The binder covers a helical surface near the C-terminus of a GSKIP domain-containing protein from Sistotremastrum, where leucines and a valine lie among charged and polar side chains. The binder is a nanobody, and both chains are numbered sequentially as shown, without an antibody numbering scheme. All structures and all gains or losses in binding are computed, and none has been checked by experiment.

Target sequence: MGDFYRDEMTRALSEQSYGISAYSISTSSRMDADAEVTILEGSKCTIHLNCNGYKLVAAAPAIPNTTTGVIYENMEELLQAVSPLFLKKRGELLVAKLNSRQRR

Starting nanobody: QVQLQESGGGLVQPGGSLRLSCIASGRITSSYLLGWFRQVPGKERTFVSGILVLFGETYYVNSVKGRFTISRDRAKNTVYLQMNSLKPEDTAVYYCAAINISKELIYWGQGTQVTVSS

This is the structural model for those sequences.
């Protein structure tokens, strides 16, 4: 389908919306898609998806201790690598799930 | 690989205090939740308390809030659970756990018995 990468990017980002400020699909083709993602830290990230996976192309402002060009298998792994606050949100959700199972 | 060793359990009267310790060996990164679970025979392990390594935020199940305090000594790679105002209902085997949030992988200690009885 000509929209596969756009649809996959949209699905991936919508599933991670709990841990990001905003996203939009900036470009797409049959072979790839780009998205602009504002992480909770405030940086605007350009994320590229193709058949090899997800990668961080650019960030403004730059993200300390982050390497562009690393390919991640999924959006979640990329966001955990570039956004400490995303990881914090995941931890909070985990604890909430663990607490909801508790009975006194 | 992470290995965990608990200590500090024992027999205590209601209203008493114990401090559990958990020494970790291996690499604990910022992606970990370190914590304590407890298990009564015949039931599954349940969450007691945790500390998120990245920011040091602490979490407690409602039944222990105000009575238990989790803390971490980063230099000793050790997690503590200070247990005050202990009740018979707190009797359980307490397990230290290291949860890698990024990889959804859990490492367990061997457990330490806490018995609260008059």
């Amino acid at each position: 389908m000509g929209d596969f990468y756009r649809d996959e990017m949209t699905r991936a980002l919508s599933e991670q919306s709990y841990g990001i400020s905003a996203y939009s699909i900036s470009t797409s083709s049959r072979m790839d898609a780009d998205a602009e993602v504002t992480i909770l830290e405030g940086s605007k990230c350009t994320i590229h998806l193709n058949c090899n996976g997800y990668k961080l192309v650019a960030a403004a402002p730059a993200i300390p201790n982050t390497t562009t060009g690393v390919i991640y298998e999924n959006m979640e792994e990329l966001l955990q690598a570039v956004s400490p606050l995303f990881l914090k949100k995941r931890g909070e959700l985990l604890v909430a799930k663990l607490n909801s199972r508790q009975r006194r | 690989q992470v290995q965990l060793q608990e200590s500090g359990g024992g027999l205590v009267q209601p209203g008493g205090s114990l401090r559990l310790s958990c020494i970790a060996s291996g690499r604990i990164t910022s992606s970990y939740l370190l914590g304590w679970f407890r298990q009564v025979p015949g039931k599954e392990r349940t969450f007691v308390s945790g500390i998120l390594v990245l920011f040091g935020e602490t979490y407690y199940v409602n039944s222990v809030k105000g009575r238990f305090t989790i803390s971490r000594d980063r230099a000793k790679n050790t997690v503590y659970l200070q247990m005050n105002s202990l009740k018979p209902e707190d009797t359980a085997v307490y397990y230290c756990a290291a949860i890698n949030i990024s990889k959804e992988l859990i490492y367990w200690g061997q457990g330490t018995q806490v018995t609260v009885s008059s």

At the start, binder CDR1 and CDR2 lie against target P84, L85, L87, K88 and V95, while CDR3 reaches target L87, R90 and L94. Framework residues F37 and F47 cover target L98. Each mutant is built on and compared with the template, meaning the best design so far.

Introducing S31R is predicted to leave binding intact. S31, in binder CDR1, rests against target L87. Arginine keeps that contact and adds a salt bridge to target E77, but an exposed ion pair may gain little over contact with water. The template is unchanged.

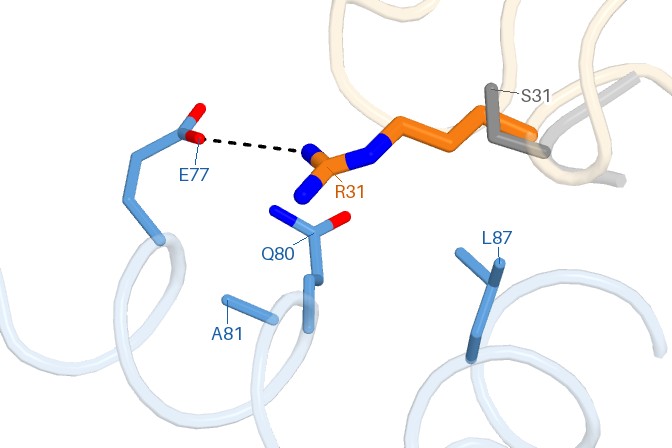
S31R near target E77, Q80, A81 and L87, with the old side chain gray, the new one orange and target residues blue. Each close-up shows one of several predicted models, with close polar atoms joined by dashes; the text goes by what most predictions agree on, which may be fewer bonds.

L54I, compared with the template, produces tighter predicted binding. The CDR2 leucine packs against target P84 and L87. Isoleucine holds both and also reaches target K88, while binder L52 gains target G91. Branching nearer the backbone may seat the loop more closely on the helix. This mutant becomes the template.

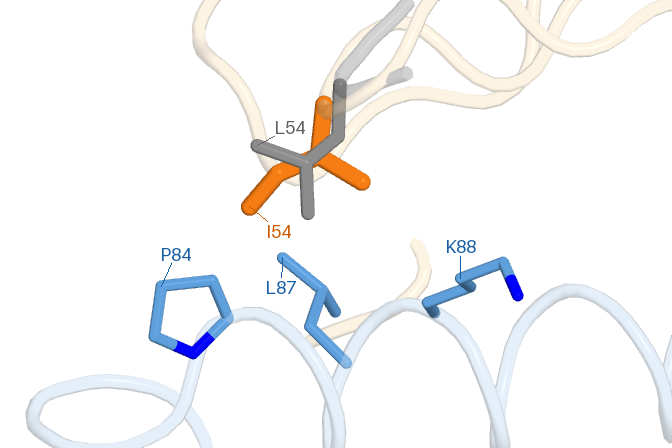
L54I with target P84, L87 and K88.

If E57I is made, the binder is expected to bind far worse. E57, in CDR2, packs against target K88 and forms a salt bridge with it, despite lying near the like charge of target E92. Isoleucine keeps only the packing, and binder F47 and L52 lose target N99 and G91, respectively. The ion pair seems worth more than relief from the repulsion.

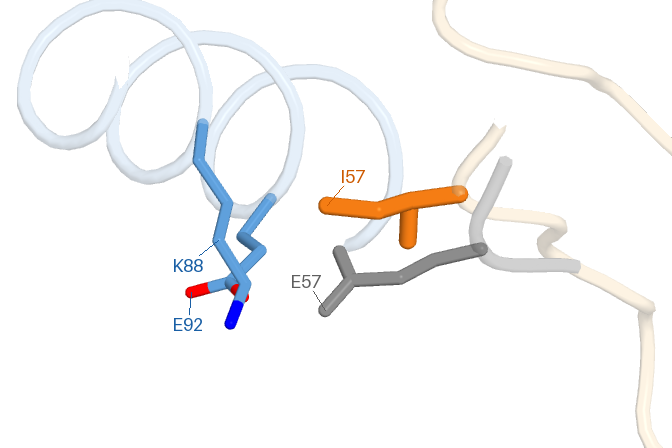
E57I with target K88 and E92.

The E57R change seems to hurt predicted binding severely. Reversing the charge creates a salt bridge with target E92 but replaces attraction to target K88 with repulsion. The two partners are evidently not interchangeable, and E57 stays.

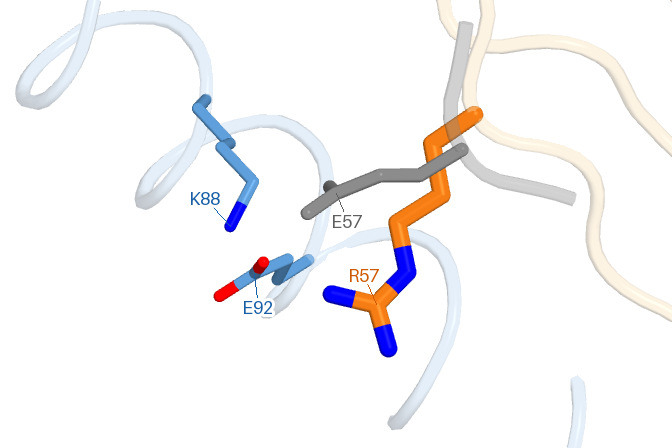
E57R beside target K88 and E92.

Introducing S31A, L52M and I54P together is predicted to lower binding. Binder A31 gains target Q80 and closer contact with L87, but M52 trades target K88 and G91 for L87, and P54 merely grazes L87. Binder Y59 gains a hydrogen bond to the target K88 backbone, while binder L33 loses target V95. Disturbed CDR2 packing is a plausible cause, although no single mutation can be blamed.

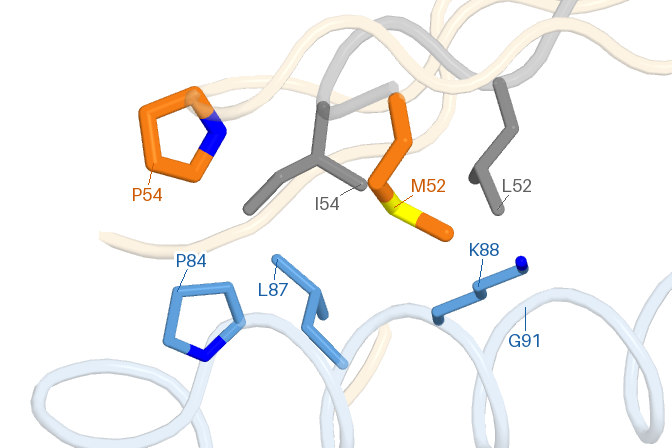
L52M and I54P with target P84, L87, K88 and G91.

I54F produces much looser computed binding than the template. Phenylalanine keeps target P84 but gives up L87 and K88. Binder L33, F47 and L52 also lose contacts, and a new salt bridge from binder K103 to target E77 does not compensate. The ring is probably too bulky to sit where isoleucine does.

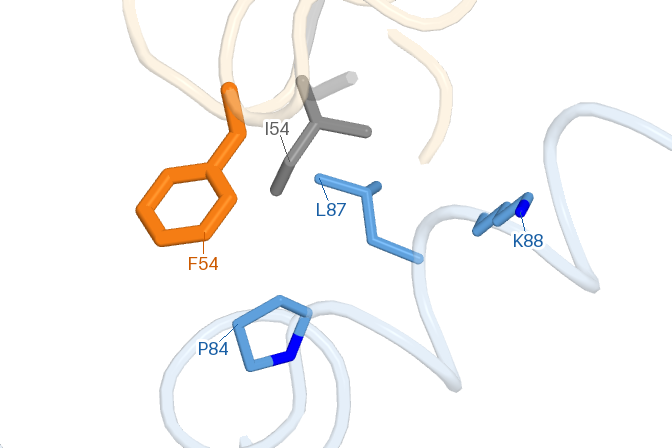
I54F with target P84, L87 and K88.

If L33N is made, the binder is expected to bind far worse. L33, in CDR1, rests on target L94 and V95, a nonpolar patch that offers an amide no side-chain hydrogen bonds. The mutant cannot be placed reliably on the target, so loss of this packing is only an inferred cause.

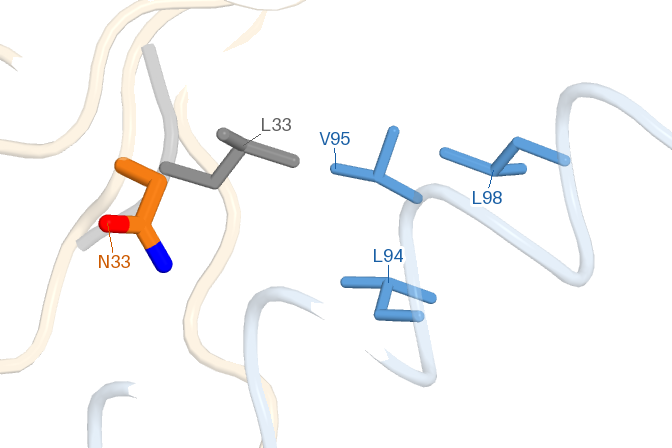
L33N, laid onto the earlier design's pose, with target L94, V95 and L98.

The E57H change seems to hurt predicted binding greatly. Histidine touches target K88 but lacks glutamate's negative charge and forms no salt bridge. Isoleucine, arginine and histidine all forfeit this ion pair, which points to the acid as the feature that matters.

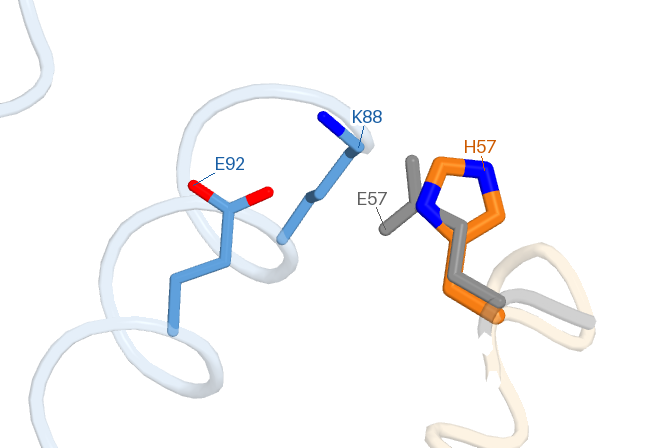
E57H near target K88 and E92.

Introducing S31M, F55D and S102V together is predicted to raise binding. Binder M31 packs against target Q80, where serine only brushed L87. In CDR2, D55 gives up phenylalanine's contacts with target P84 and L85 but adds a salt bridge to K88. In CDR3, V102 replaces a hydrogen bond to target Q80 with packing on E76, E77 and Q80 and a backbone hydrogen bond to R90. Binder K103 also pairs with target E77. The credit cannot be divided, and all three mutations enter the template.

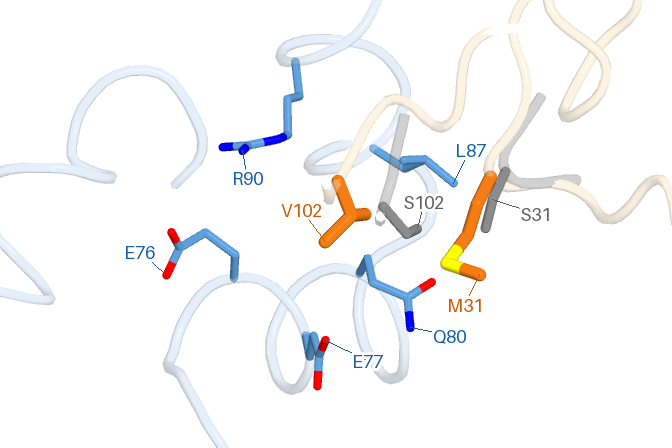
S102V and S31M with target E76, E77, Q80, L87 and R90.

N100R, compared with the template, produces much looser predicted binding, with no dependable model of the complex. Binder N100 has no persistent contact with the target, so the contacts do not explain the loss. It may help shape CDR3.

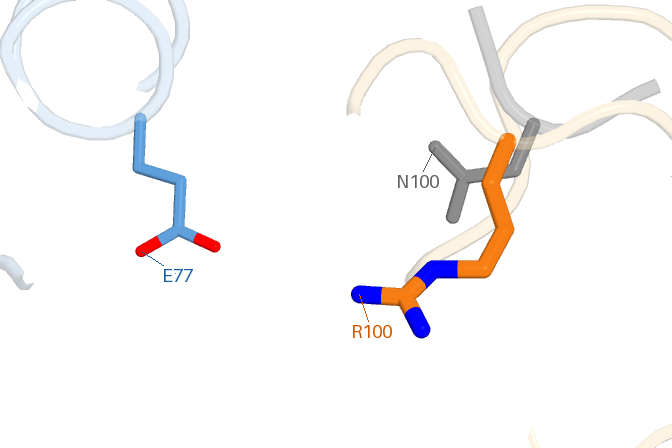
N100R shown with target E77.

If I99V is made, the binder is expected to bind far worse. I99, in CDR3, packs against target L94. Valine is only one carbon smaller, yet the mutant's position on the target becomes uncertain. The extra reach may be needed to meet L94 or to support the loop.

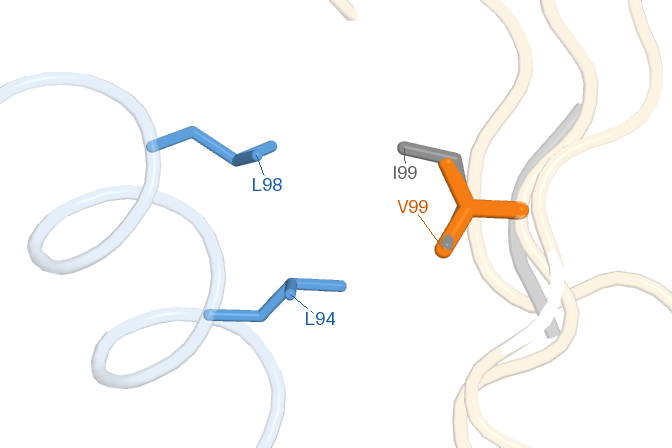
I99V with target L94 and L98.

The combined S30T, L33W and D55E change seems to hurt predicted binding severely. In the template, binder S30 skims target L87, L33 packs against target V95, and D55 pairs with target K88. No trustworthy arrangement emerges for the mutant. Tryptophan may crowd the helix, but the other mutations could also be responsible.

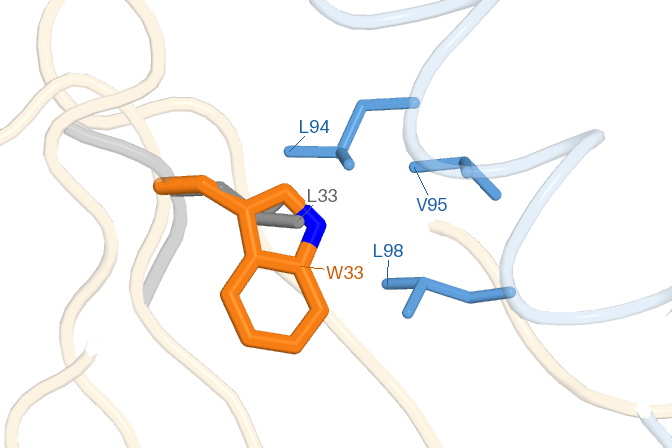
L33W, laid onto the earlier design's pose, with target L94, V95 and L98.

Introducing M31G is predicted to raise binding. Methionine's packing against target Q80 gives way to glancing contact with Q80 and L87, and binder I101 loses its backbone hydrogen bond to target R90. These contacts do not account for the gain, though glycine may let CDR1 adopt a more favorable shape. This mutant becomes the template.

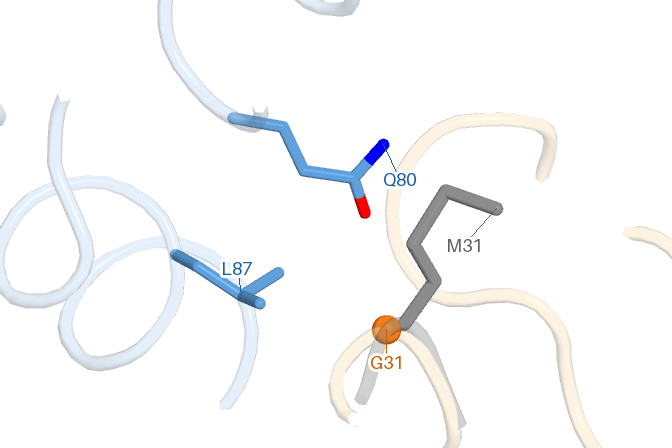
M31G with target Q80 and L87.

L52T produces looser computed binding than the template. The CDR2 leucine lies against target K88 and G91, where the absence of a side chain leaves room for a close approach. The shorter, polar threonine makes no lasting contact, and binder L33 loses target L94 and V95. L52 may therefore help seat its neighbors as well.

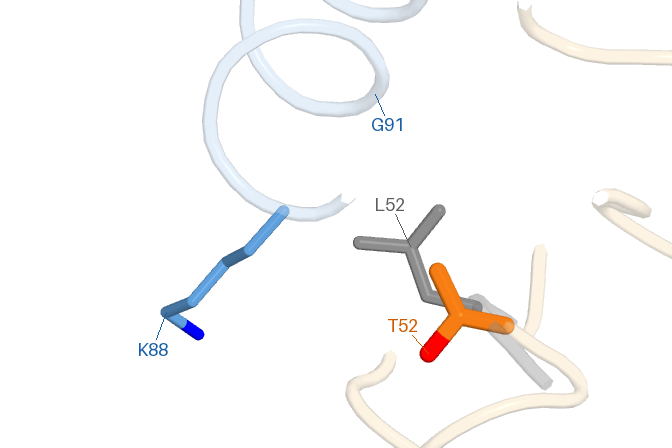
L52T with target K88 and G91.

If I54V, Y59S and I101S are made together, the binder is expected to bind about equally well. Binder V54 keeps target P84 and L87 and adds K88, and S59 still touches target V95. Binder S101 exchanges packing on target L87, R90 and G91 for a backbone hydrogen bond to R90. New salt bridges, from binder E44 to target R101 and binder E104 to target R90, may offset the lost packing. The template stands.

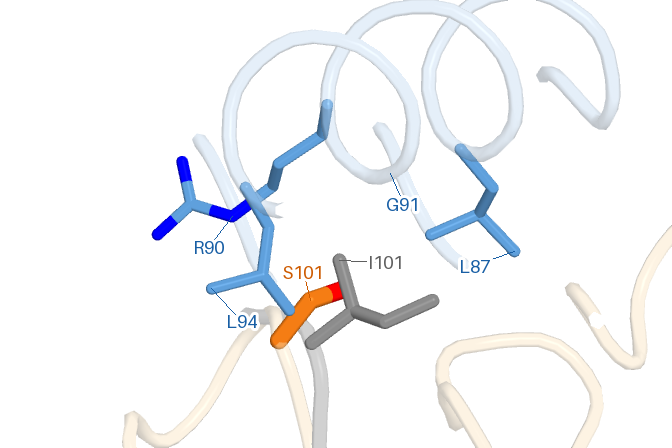
I101S with target L87, R90, G91 and L94.

The L33F change seems to do nothing much to predicted binding. Phenylalanine keeps target L94 and V95 and extends to L98, and binder E44 and E104 again pair with target R101 and R90. The patch appears to accept a larger nonpolar side chain without rewarding it, and L33 is retained.

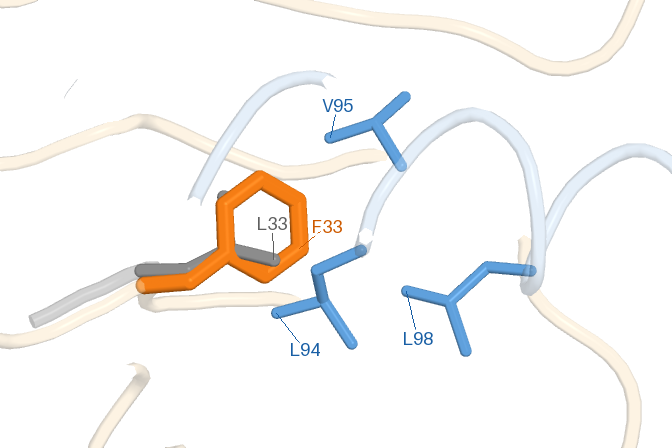
L33F with target L94, V95 and L98.

Introducing E104I is predicted to leave binding intact. In the template, this CDR3 glutamate forms a salt bridge with target K97. Isoleucine only grazes target R90, while binder I101 regains its backbone hydrogen bond to that residue. This ion pair appears dispensable, but the mutation offers no advantage and is not kept.

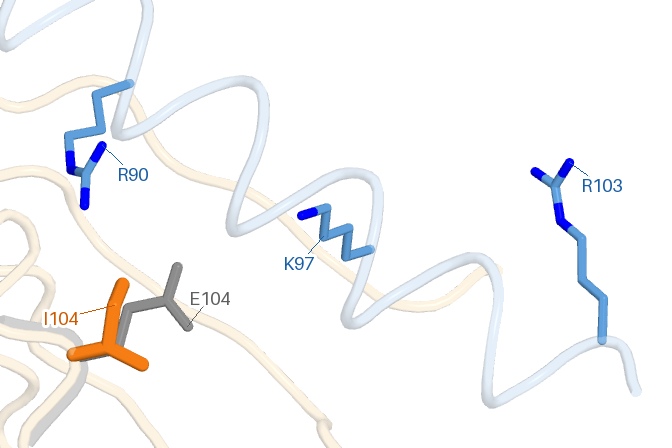
E104I with target R90, K97 and R103.

Y59F, compared with the template, produces equivalent predicted binding. The CDR2 ring still rests on target V95 and now touches E92, while binder L33 and L52 lose target L94 and K88, respectively. The hydroxyl seems to contribute little, and the template is unchanged.

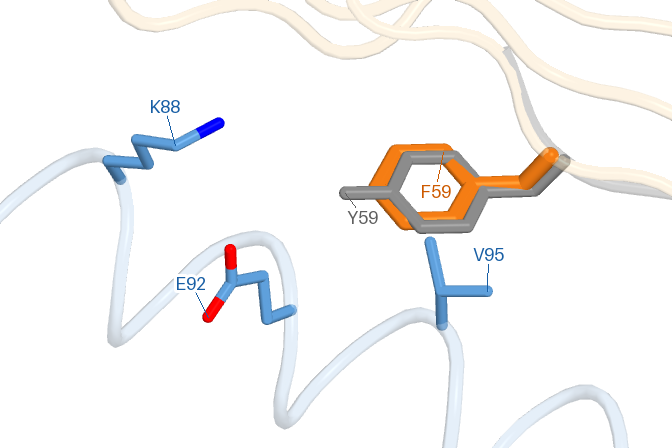
Y59F with target K88, E92 and V95.

If I101L is made, the binder is expected to bind equally well. Leucine keeps target G91 but replaces packing on L87 and R90 with a backbone hydrogen bond to R90. Binder E104 also pairs with target R90, while binder L52 loses target G91. The exchanges appear to balance, and I101 remains.

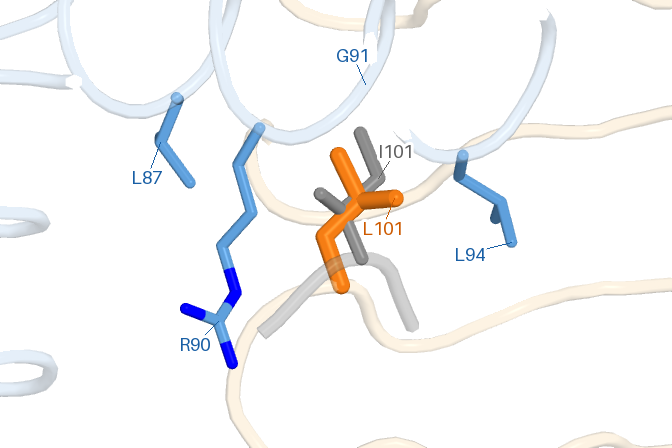
I101L with target L87, R90, G91 and L94.

The best design overall carries S31G, L54I, F55D and S102V. It is predicted to bind far better than the starting nanobody, and its interface is modelled with confidence.

Final nanobody: QVQLQESGGGLVQPGGSLRLSCIASGRITSGYLLGWFRQVPGKERTFVSGILVIDGETYYVNSVKGRFTISRDRAKNTVYLQMNSLKPEDTAVYYCAAINIVKELIYWGQGTQVTVSS

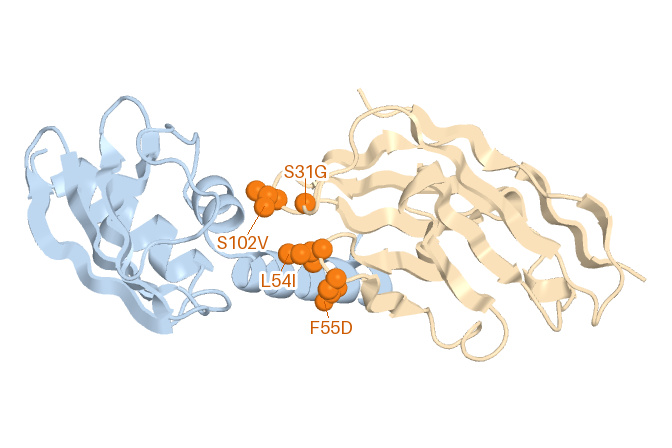
The whole final complex, with the target pale blue, the binder pale orange and side chains that differ from the start as orange spheres.

The predictions favor a binder that lays well-fitted nonpolar side chains along the target helix and presents negative charge to target K88. Binder E57 is the clearest charge requirement, even with target E92 nearby. Binder D55 joins it at K88, and V102 covers target E76 and Q80, although these two are supported only as part of a combined mutant. Over target P84 and L87, the preferred residue at binder position 54 is isoleucine, with valine tolerated in combination. Leucine suits binder position 52 against target K88 and G91. Target L94 and V95 call for isoleucine at binder position 99 and leucine or phenylalanine at 33, while framework F37 and F47, never varied, cover target L98.

Glycine is favored over methionine at binder position 31, and positions 59, 101 and 104 appear more forgiving. The predictions argue against removing the acid at binder position 57, placing phenylalanine at 54 or asparagine at 33, shortening the side chain at 52 or 99, and putting arginine at 100. Added contacts or salt bridges alone are no assurance of better predicted binding.